# Mutating a minibinder against a Limnohabitans single-stranded DNA-binding protein

The target is a single-stranded DNA-binding protein from Limnohabitans sp.

Target sequence: MQVADQLQQPNLGWVDLRFLGENQMAIEAVIDGNLLEAPSQRMVAVGGKQVRITEMRVMSDSWKRGPDDELVQDAEKTKPVGITIWNERLGEHVMKTLRSGMRLQIEGSLYLHTWTVSDEDRASGKKDGAELRCNAEDVAVKLNRVESINMRAKQDQSAAPAA

Starting binder: DHYAPIYAVLADPNATPEDIAKALQEMAKADRGFMSERERENFAKFLGRDPDRRRRLFENIVEQLSKMTPDQRLELVSYPMFRHLVALAMISQ

The two are predicted to dock like this:
Amino acid sequence: MQVADQLQQPNLGWVDLRFLGENQMAIEAVIDGNLLEAPSQRMVAVGGKQVRITEMRVMSDSWKRGPDDELVQDAEKTKPVGITIWNERLGEHVMKTLRSGMRLQIEGSLYLHTWTVSDEDRASGKKDGAELRCNAEDVAVKLNRVESINMRAKQDQSAAPAA
Amino acid sequence: DHYAPIYAVLADPNATPEDIAKALQEMAKADRGFMSERERENFAKFLGRDPDRRRRLFENIVEQLSKMTPDQRLELVSYPMFRHLVALAMISQ
Repeated sequence: MQVADQLQQPNLGWVDLRFLGENQMAIEAVIDGNLLEAPSQRMVAVGGKQVRITEMRVMSDSWKRGPDDELVQDAEKTKPVGITIWNERLGEHVMKTLRSGMRLQIEGSLYLHTWTVSDEDRASGKKDGAELRCNAEDVAVKLNRVESINMRAKQDQSAAPAA
Repeated sequence: DHYAPIYAVLADPNATPEDIAKALQEMAKADRGFMSERERENFAKFLGRDPDRRRRLFENIVEQLSKMTPDQRLELVSYPMFRHLVALAMISQ
């Protein structure tokens, strides 16, 4: 699924299809933010298959009006967005290259994750919860503080057959 | 503060969908000035080709929040990205 192609389709239907199938909001988004901690991986079972997913959290940008009526970042209201990468190849590259603090751009599908607590837990002061999450289709590192980049050894395609 | 009346509605377990919609509309008005041009472009890109999709997005958000507990509503609207999504959905209405 390509984000640009979805925007050009006559029936982009992201919101409508999600409402019918899962009764949850979902929408394609681009997230700018900083990687909170190193990515991690775990195995999950999907339809009888084991899939290695990659997970990370990104502190998304938050803005407010500053003293001169210009937008400035609002660190007090910044909250992490949970990112899941289902594509195993992209996840492998993420695990190899991303480090805490990197400035990222993430494209993917935003969705809501909610849960409730037991009546006993609620009575003791625990609260039902909600999180904003994203299934990432692409992850990019912003070059803001990048001083050097090492490319994979096979970046040069000159050895490939002239097929 | 400007958000306190909005949060009071969302925290009310007896809030109707109409109450929630009104509170989100007030939140959207407050948040439009805090959305960066890049953030606006990112969301508009994905909502873009059917002007009714923004209205349906807003209606779905109201429906989803109506099904949530007050604690869930308050946690979700504490996400700046979610508030900005609501604000964007309101721009085309």

All structures here are computed, and each effect on binding comes from a calculation on the modelled interface rather than from an experiment.

## Binder helices 3 to 5 and the target's strands

With R38P/R53P/L76W, the modelled interface deteriorates sharply against the starting design. The mutant has no reliable docked position. Binder Arg38 forms a salt bridge with target Asp32, Arg53 grazes target Trp14 and Asp16, and Leu76 rests on target Leu112. Prolines could disrupt helices 3 and 4, and tryptophan could crowd Leu112, but these effects cannot be separated.

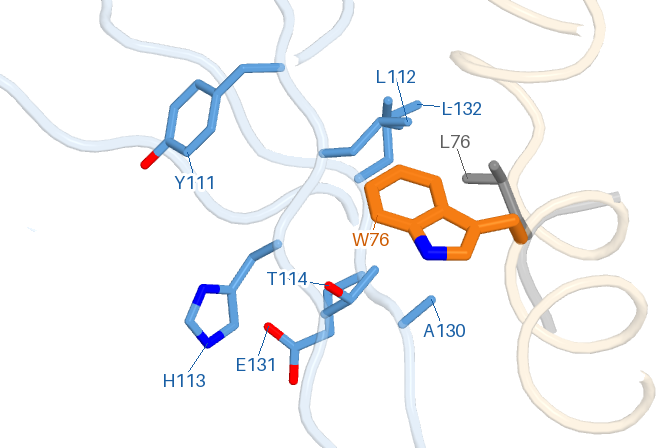
L76W near target Leu112, Ala130 and Leu132, with the old side chain gray, the new one orange and target residues blue. Throughout, dashed lines are the polar contacts of just the one model drawn; the text counts only contacts that most of the models share.

L57F/T69S/Y79F is predicted to be deleterious. Binder Phe79 still lies against target Lys79, Glu131 and Leu132, but lacks the tyrosine's hydrogen bond to the Leu132 backbone. Ser69 loses the threonine's hydrogen bond to target Asp128, and Phe57 finds no lasting partner. The binder shifts, and the lost polar anchors are a plausible cause of the decline.

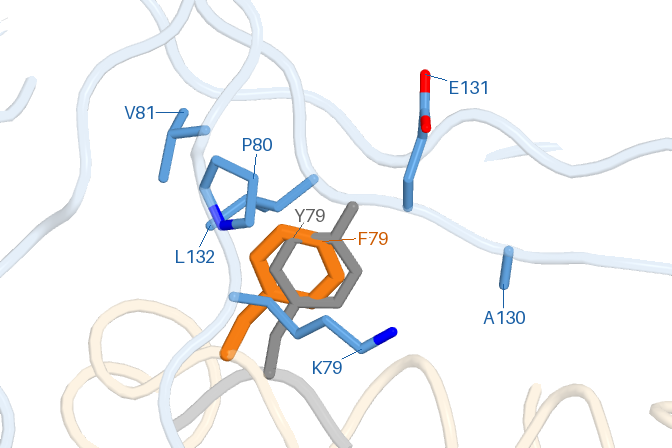
Y79F with target Lys79, Pro80, Val81, Glu131 and Leu132.

For F34Y/F46L/Q72N, the modelled interaction gets much weaker. No convincing pose remains, and all three original residues contact the target: Phe34 at Lys64 and Arg65, Phe46 along Glu28 to Val30, and Gln72 through a hydrogen bond to the Trp115 backbone. The shorter asparagine may not reach that backbone, though either other mutation could be responsible.

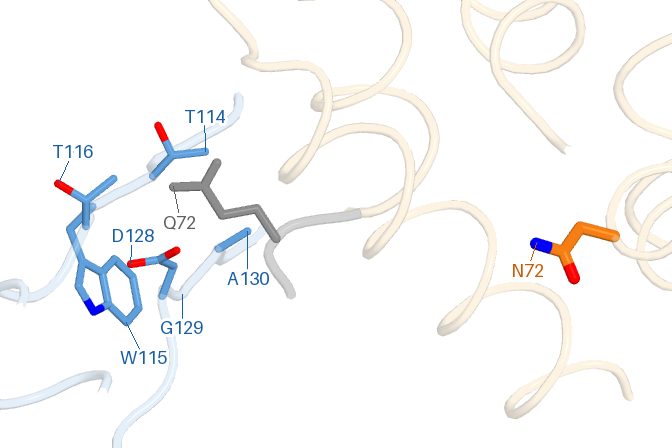
Q72N beside target Thr114, Trp115, Asp128 and Gly129.

The predicted effect of N42M/E75V is negative. Binder Met42 gives up the asparagine's contact with target Val30. Val75 stays against target Ala130 but cannot replace the glutamate's salt bridge to target Lys79. Both new side chains are hydrophobic, yet neither finds additional surface to bury.

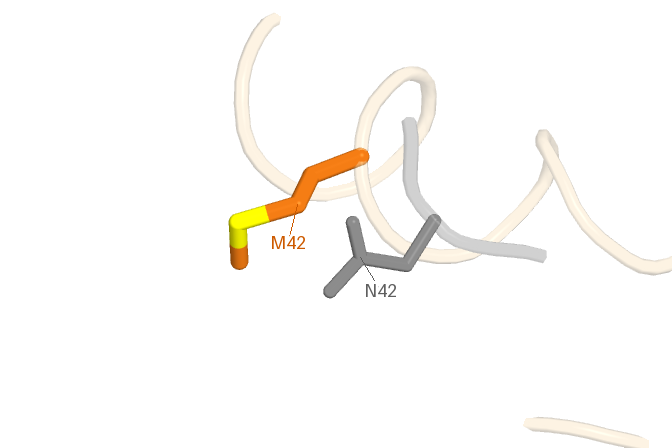
N42M, with no target residue near enough to be drawn.

K45W/T69R is expected to reduce affinity greatly. The mutant cannot be placed with confidence. Binder Lys45 has no persistent contact to lose, while Thr69 hydrogen-bonds to target Asp128. Arginine suits an aspartate in charge, but may be too long for a spot that threonine already reaches; the bulky tryptophan is also a suspect.

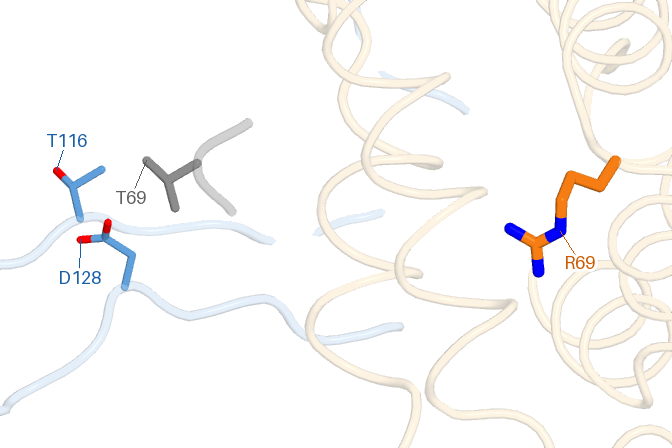
T69R near target Thr116 and Asp128.

## Around target Phe19 and the Lys64 loop

With Q64T, the modelled interface improves. Binder Gln64 hydrogen-bonds to the backbone of target Asn23 and leans on Gln24, whereas Thr64 only brushes target Phe19, Met25 and Leu112. Elsewhere, binder Tyr79 gains a hydrogen bond to the backbone of target Pro80. Perhaps the smaller side chain lets the binder settle more comfortably beside this hydrophobic patch. This mutant becomes the best design so far.

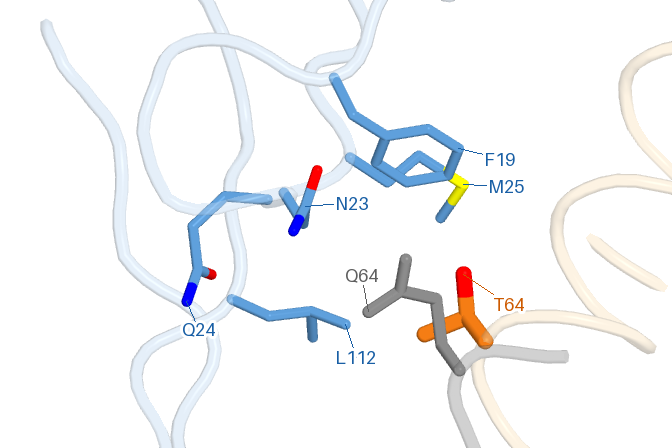
Q64T among target Phe19, Asn23, Gln24, Met25 and Leu112.

Adding F34R makes the modelled interaction weaker. Binder Phe34 lies against target Lys64, Arg65 and Leu71, and arginine keeps only Lys64. Binder Gln72 gains a hydrogen bond to the target Gly129 backbone, but Tyr79 loses its bond to Pro80. A positive side chain is probably a poor substitute for a ring among these basic and hydrophobic neighbors.

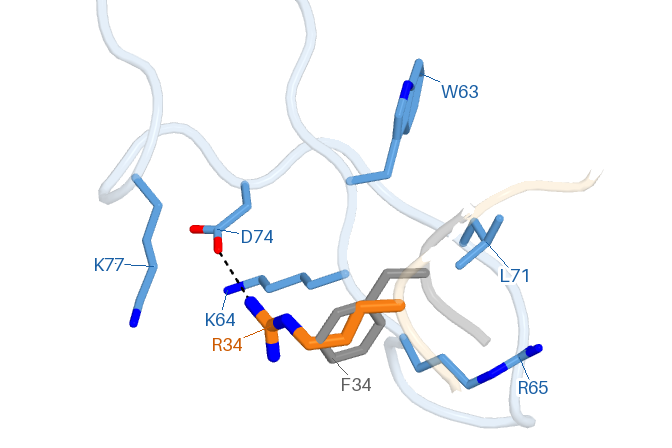
F34R with target Lys64, Arg65, Leu71 and Lys77.

F43G/N60R/D71L is predicted to be strongly deleterious. It yields no dependable complex. In the best design so far, Phe43 grazes target Ala29, Asn60 rests on target Phe19, and Asp71 sits against target Lys127 and Asp128. Leucine removes a like-charge pairing with Asp128 but also any attraction to Lys127, and glycine may loosen helix 3. No single cause stands out.

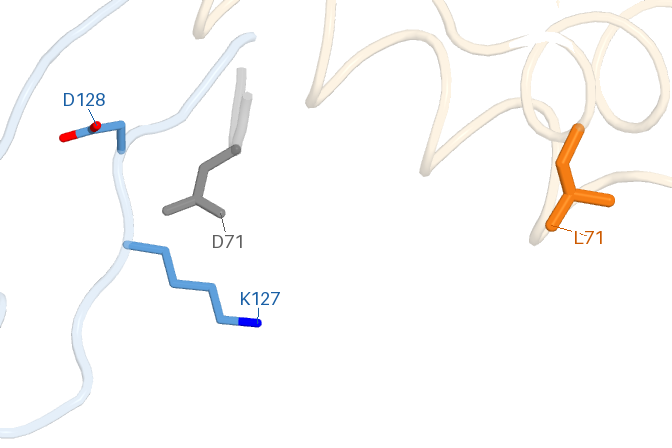
D71L beside target Lys127 and Asp128.

## Binder loops and helix 6

Y79T/L85I is expected to reduce affinity. Binder Ile85 meets target Ile27 just as leucine does, so the visible loss is at position 79. Tyrosine touches target Lys79, Val81, Glu131 and Leu132 and hydrogen-bonds to the Pro80 and Leu132 backbones, while threonine merely skims Lys79. The binder moves and its Glu75 leaves target Ala130. Threonine is probably too short for this site.

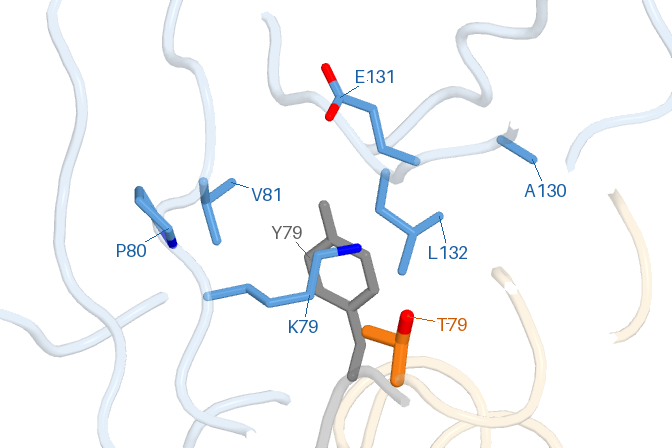
Y79T with target Lys79, Pro80, Val81, Glu131 and Leu132.

H84Q has a large negative predicted effect. Binder His84, in helix 6, has no consistent target contact at this stage, yet replacing it leaves no credible pose. The contacts do not explain this result.

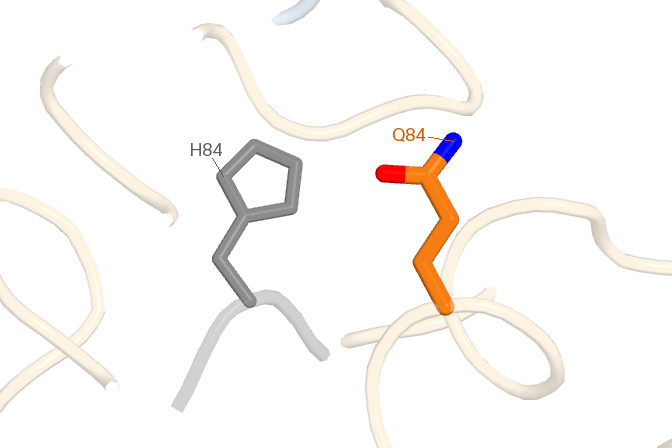
H84Q, with no target residue within drawing distance.

On making F46Y, the modelled interface deteriorates severely. Binder Phe46 lies on target Ala29 and Val30, and one added hydroxyl is enough to make the docking uncertain. The ring may sit where that hydroxyl has neither room nor a partner, although there is no trustworthy structure to confirm it.

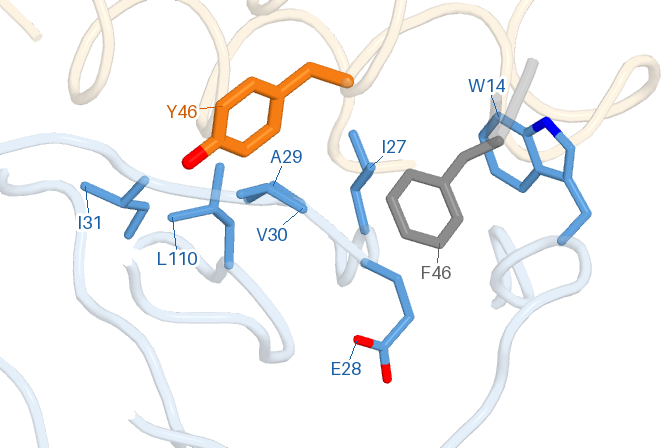
F46Y near target Ile27, Glu28, Ala29, Val30 and Leu110.

The modelled interaction gets far weaker with L76M/Y79N. The binder's placement becomes unreliable. Its Leu76 normally packs against target Leu112 and Leu132, right beside the Tyr79 site. Flexible methionine may fill that space less well, and asparagine, though able to form hydrogen bonds, may fall short of the backbone that tyrosine reaches.

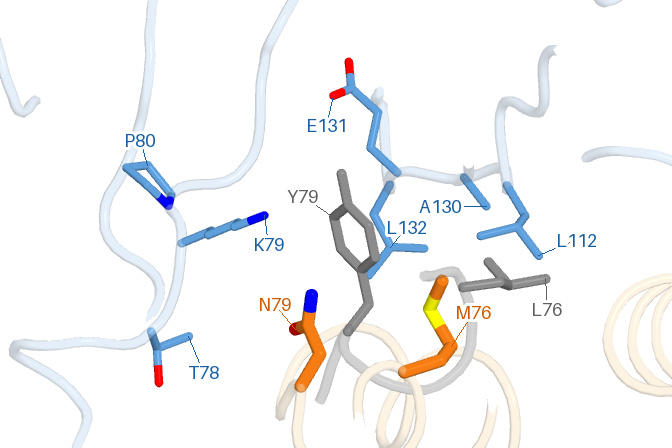
Y79N and L76M with target Lys79, Pro80, Leu112, Glu131 and Leu132.

## Binder helices 4 and 5

G48S/N60S/M68E is predicted to be highly deleterious. No well-defined complex emerges. Binder Gly48 makes no regular contact, Asn60 touches target Phe19, and Met68 lightly meets target Leu112 and Thr114. Glutamate would put a charge beside that leucine, and losing glycine could strain its loop, but neither idea is tested alone.

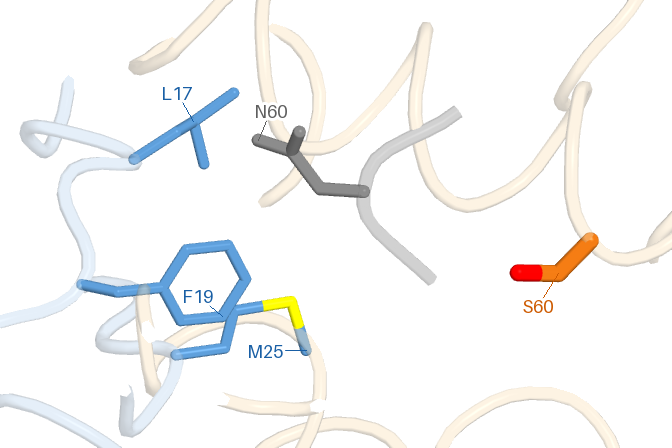
N60S near target Leu17, Phe19 and Met25.

For N60I/S78D, the predicted effect is strongly negative. Again the pose is unresolved. Isoleucine looks compatible with target Phe19, where binder Asn60 rests, and aspartate looks compatible with target Lys77 and Lys79, which Ser78 brushes. The contacts offer no explanation, and matching a neighbor's chemistry is evidently not sufficient.

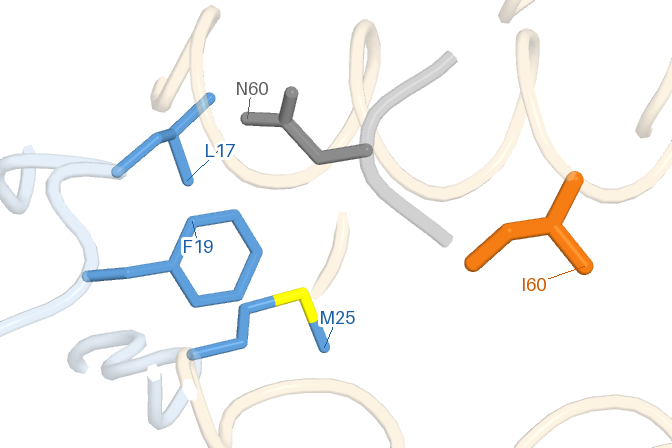
N60I alongside target Leu17, Phe19 and Met25.

L57I/E75R/Y79Q is expected to enhance affinity. Binder Ile57 keeps the contact with target Ile27. In place of the glutamate's salt bridge to target Lys79, Arg75 pairs with target Glu131 and lies along Trp115 and Gly129. Gln79 covers less surface than tyrosine but preserves the hydrogen bond to the target Leu132 backbone, suggesting that reach and hydrogen bonding matter more here than a ring.

The binder also shifts: Met68 and Leu76 meet target Ala130, and Arg53 hydrogen-bonds to the target Ala26 backbone, while Arg38 loses its salt bridge to target Asp32. No mutation can take the credit alone, and all three join Q64T in the best design so far.

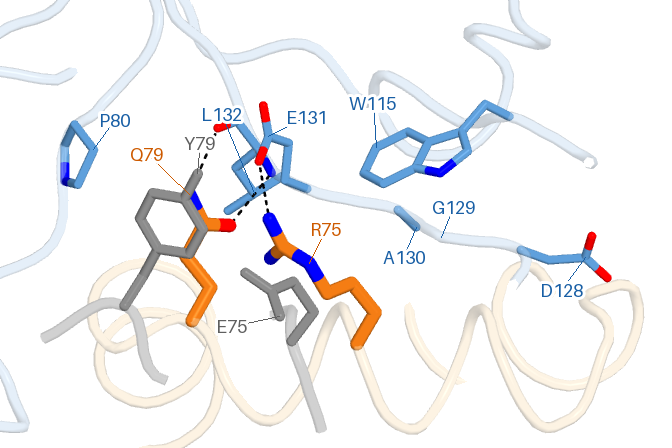
Y79Q and E75R with target Trp115, Gly129, Ala130, Glu131 and Leu132.

## The flanks of the interface

With F34Y/N60R added, the modelled interface deteriorates greatly. The mutant has no secure pose, although binder Phe34 now only grazes target Lys77, and Asn60 only grazes target Phe19, Gly21 and Met25. Such light contacts explain little. Both mutations have appeared in other poorly predicted combinations, but neither is isolated.

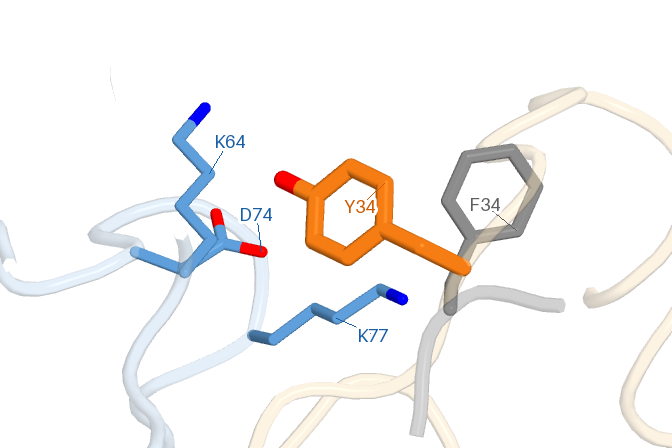
F34Y near target Lys64, Asp74 and Lys77.

D71R makes the modelled interaction much weaker. Binder Asp71 sits against both Lys127 and Asp128 of the target, so reversing its charge might seem to relieve a repulsion. Instead, Arg71 leaves Asp128 and lies against the like-charged Lys127. The binder moves, and its Arg53 loses the hydrogen bond to the target Ala26 backbone. Lys127 appears to be the neighbor whose charge matters more.

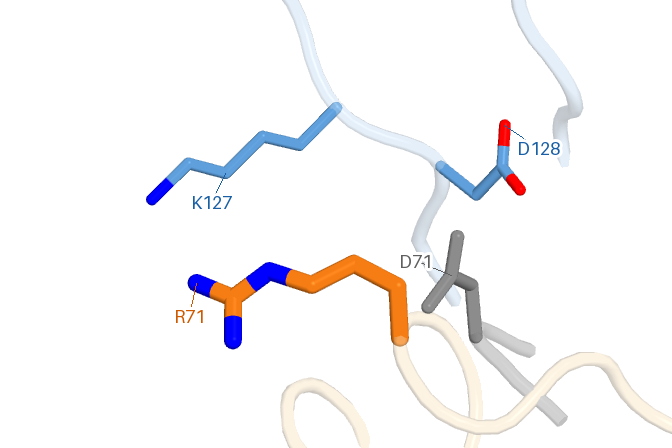
D71R next to target Lys127 and Asp128.

D1S/F46R is predicted to be beneficial. Neither aspartate nor serine at binder position 1 holds a target contact, and Arg46 trades the phenylalanine's packing along target Glu28 to Val30 for a glancing touch of Glu28. The gains are elsewhere: the binder repositions so that helix 1 engages, with Tyr3 against target Pro67 and Asp69, and Tyr7 hydrogen-bonded to Asp69. That rearrangement probably accounts for the improvement, though which mutation drives it is unclear. Both are kept.

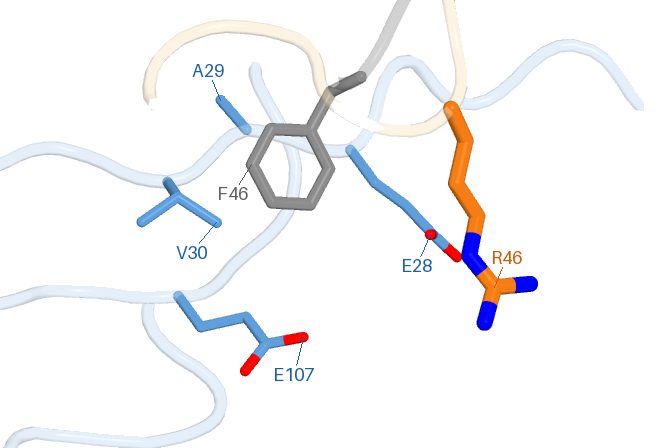
F46R with target Glu28, Ala29, Val30 and Glu107.

## The resulting complex

The best design overall carries D1S/F46R/L57I/Q64T/E75R/Y79Q. Its modelled interaction is much stronger than that of the starting design, and its interface is predicted with confidence.

Final binder: SHYAPIYAVLADPNATPEDIAKALQEMAKADRGFMSERERENFAKRLGRDPDRRRRIFENIVETLSKMTPDQRLRLVSQPMFRHLVALAMISQ

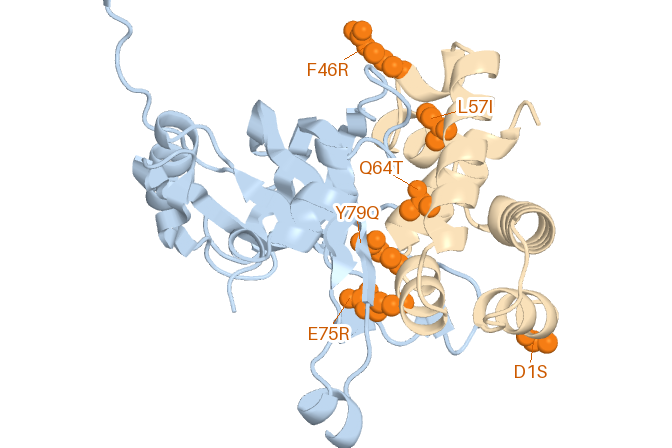
The whole final complex, with the target pale blue, the binder pale orange and side chains that differ from the start as orange spheres.

## What this target wants from a binder

The predictions favor hydrophobic side chains over the target's strands. Binder Met68 and Leu76 cover target Leu112 and Ala130, Met81 meets Ile31, Val81, Leu110 and Leu132, and Ile57 and Leu85 rest on Ile27. Most of this evidence is structural, since none of these positions is mutated alone.

Around that core, the models favor polar side chains long enough to reach the target's backbone: Gln79 to Leu132, Gln72 to Trp115 and Arg53 to Ala26. Arginine at binder position 75 adds a salt bridge to target Glu131, while aspartate suits position 71 beside target Lys127. A compact threonine is preferred to glutamine at binder position 64.

The target's loop from Ser62 to Asp69 offers a further surface for rings, supplied by binder Tyr3, Tyr7, Phe34 and His84. His84 ends up against target Trp63 and hydrogen-bonded to the Ser62 backbone, so a residue that looks idle in one pose can contribute in another.

On their own, arginine at binder position 34 or 71, tyrosine at 46 and glutamine at 84 are all disfavored in the backgrounds tested. With less certainty, because they come only in combinations, the predictions also argue against prolines within helices 3 and 4, replacing Asn60, and side chains at position 79 that cannot hydrogen-bond to the target's Leu132 backbone.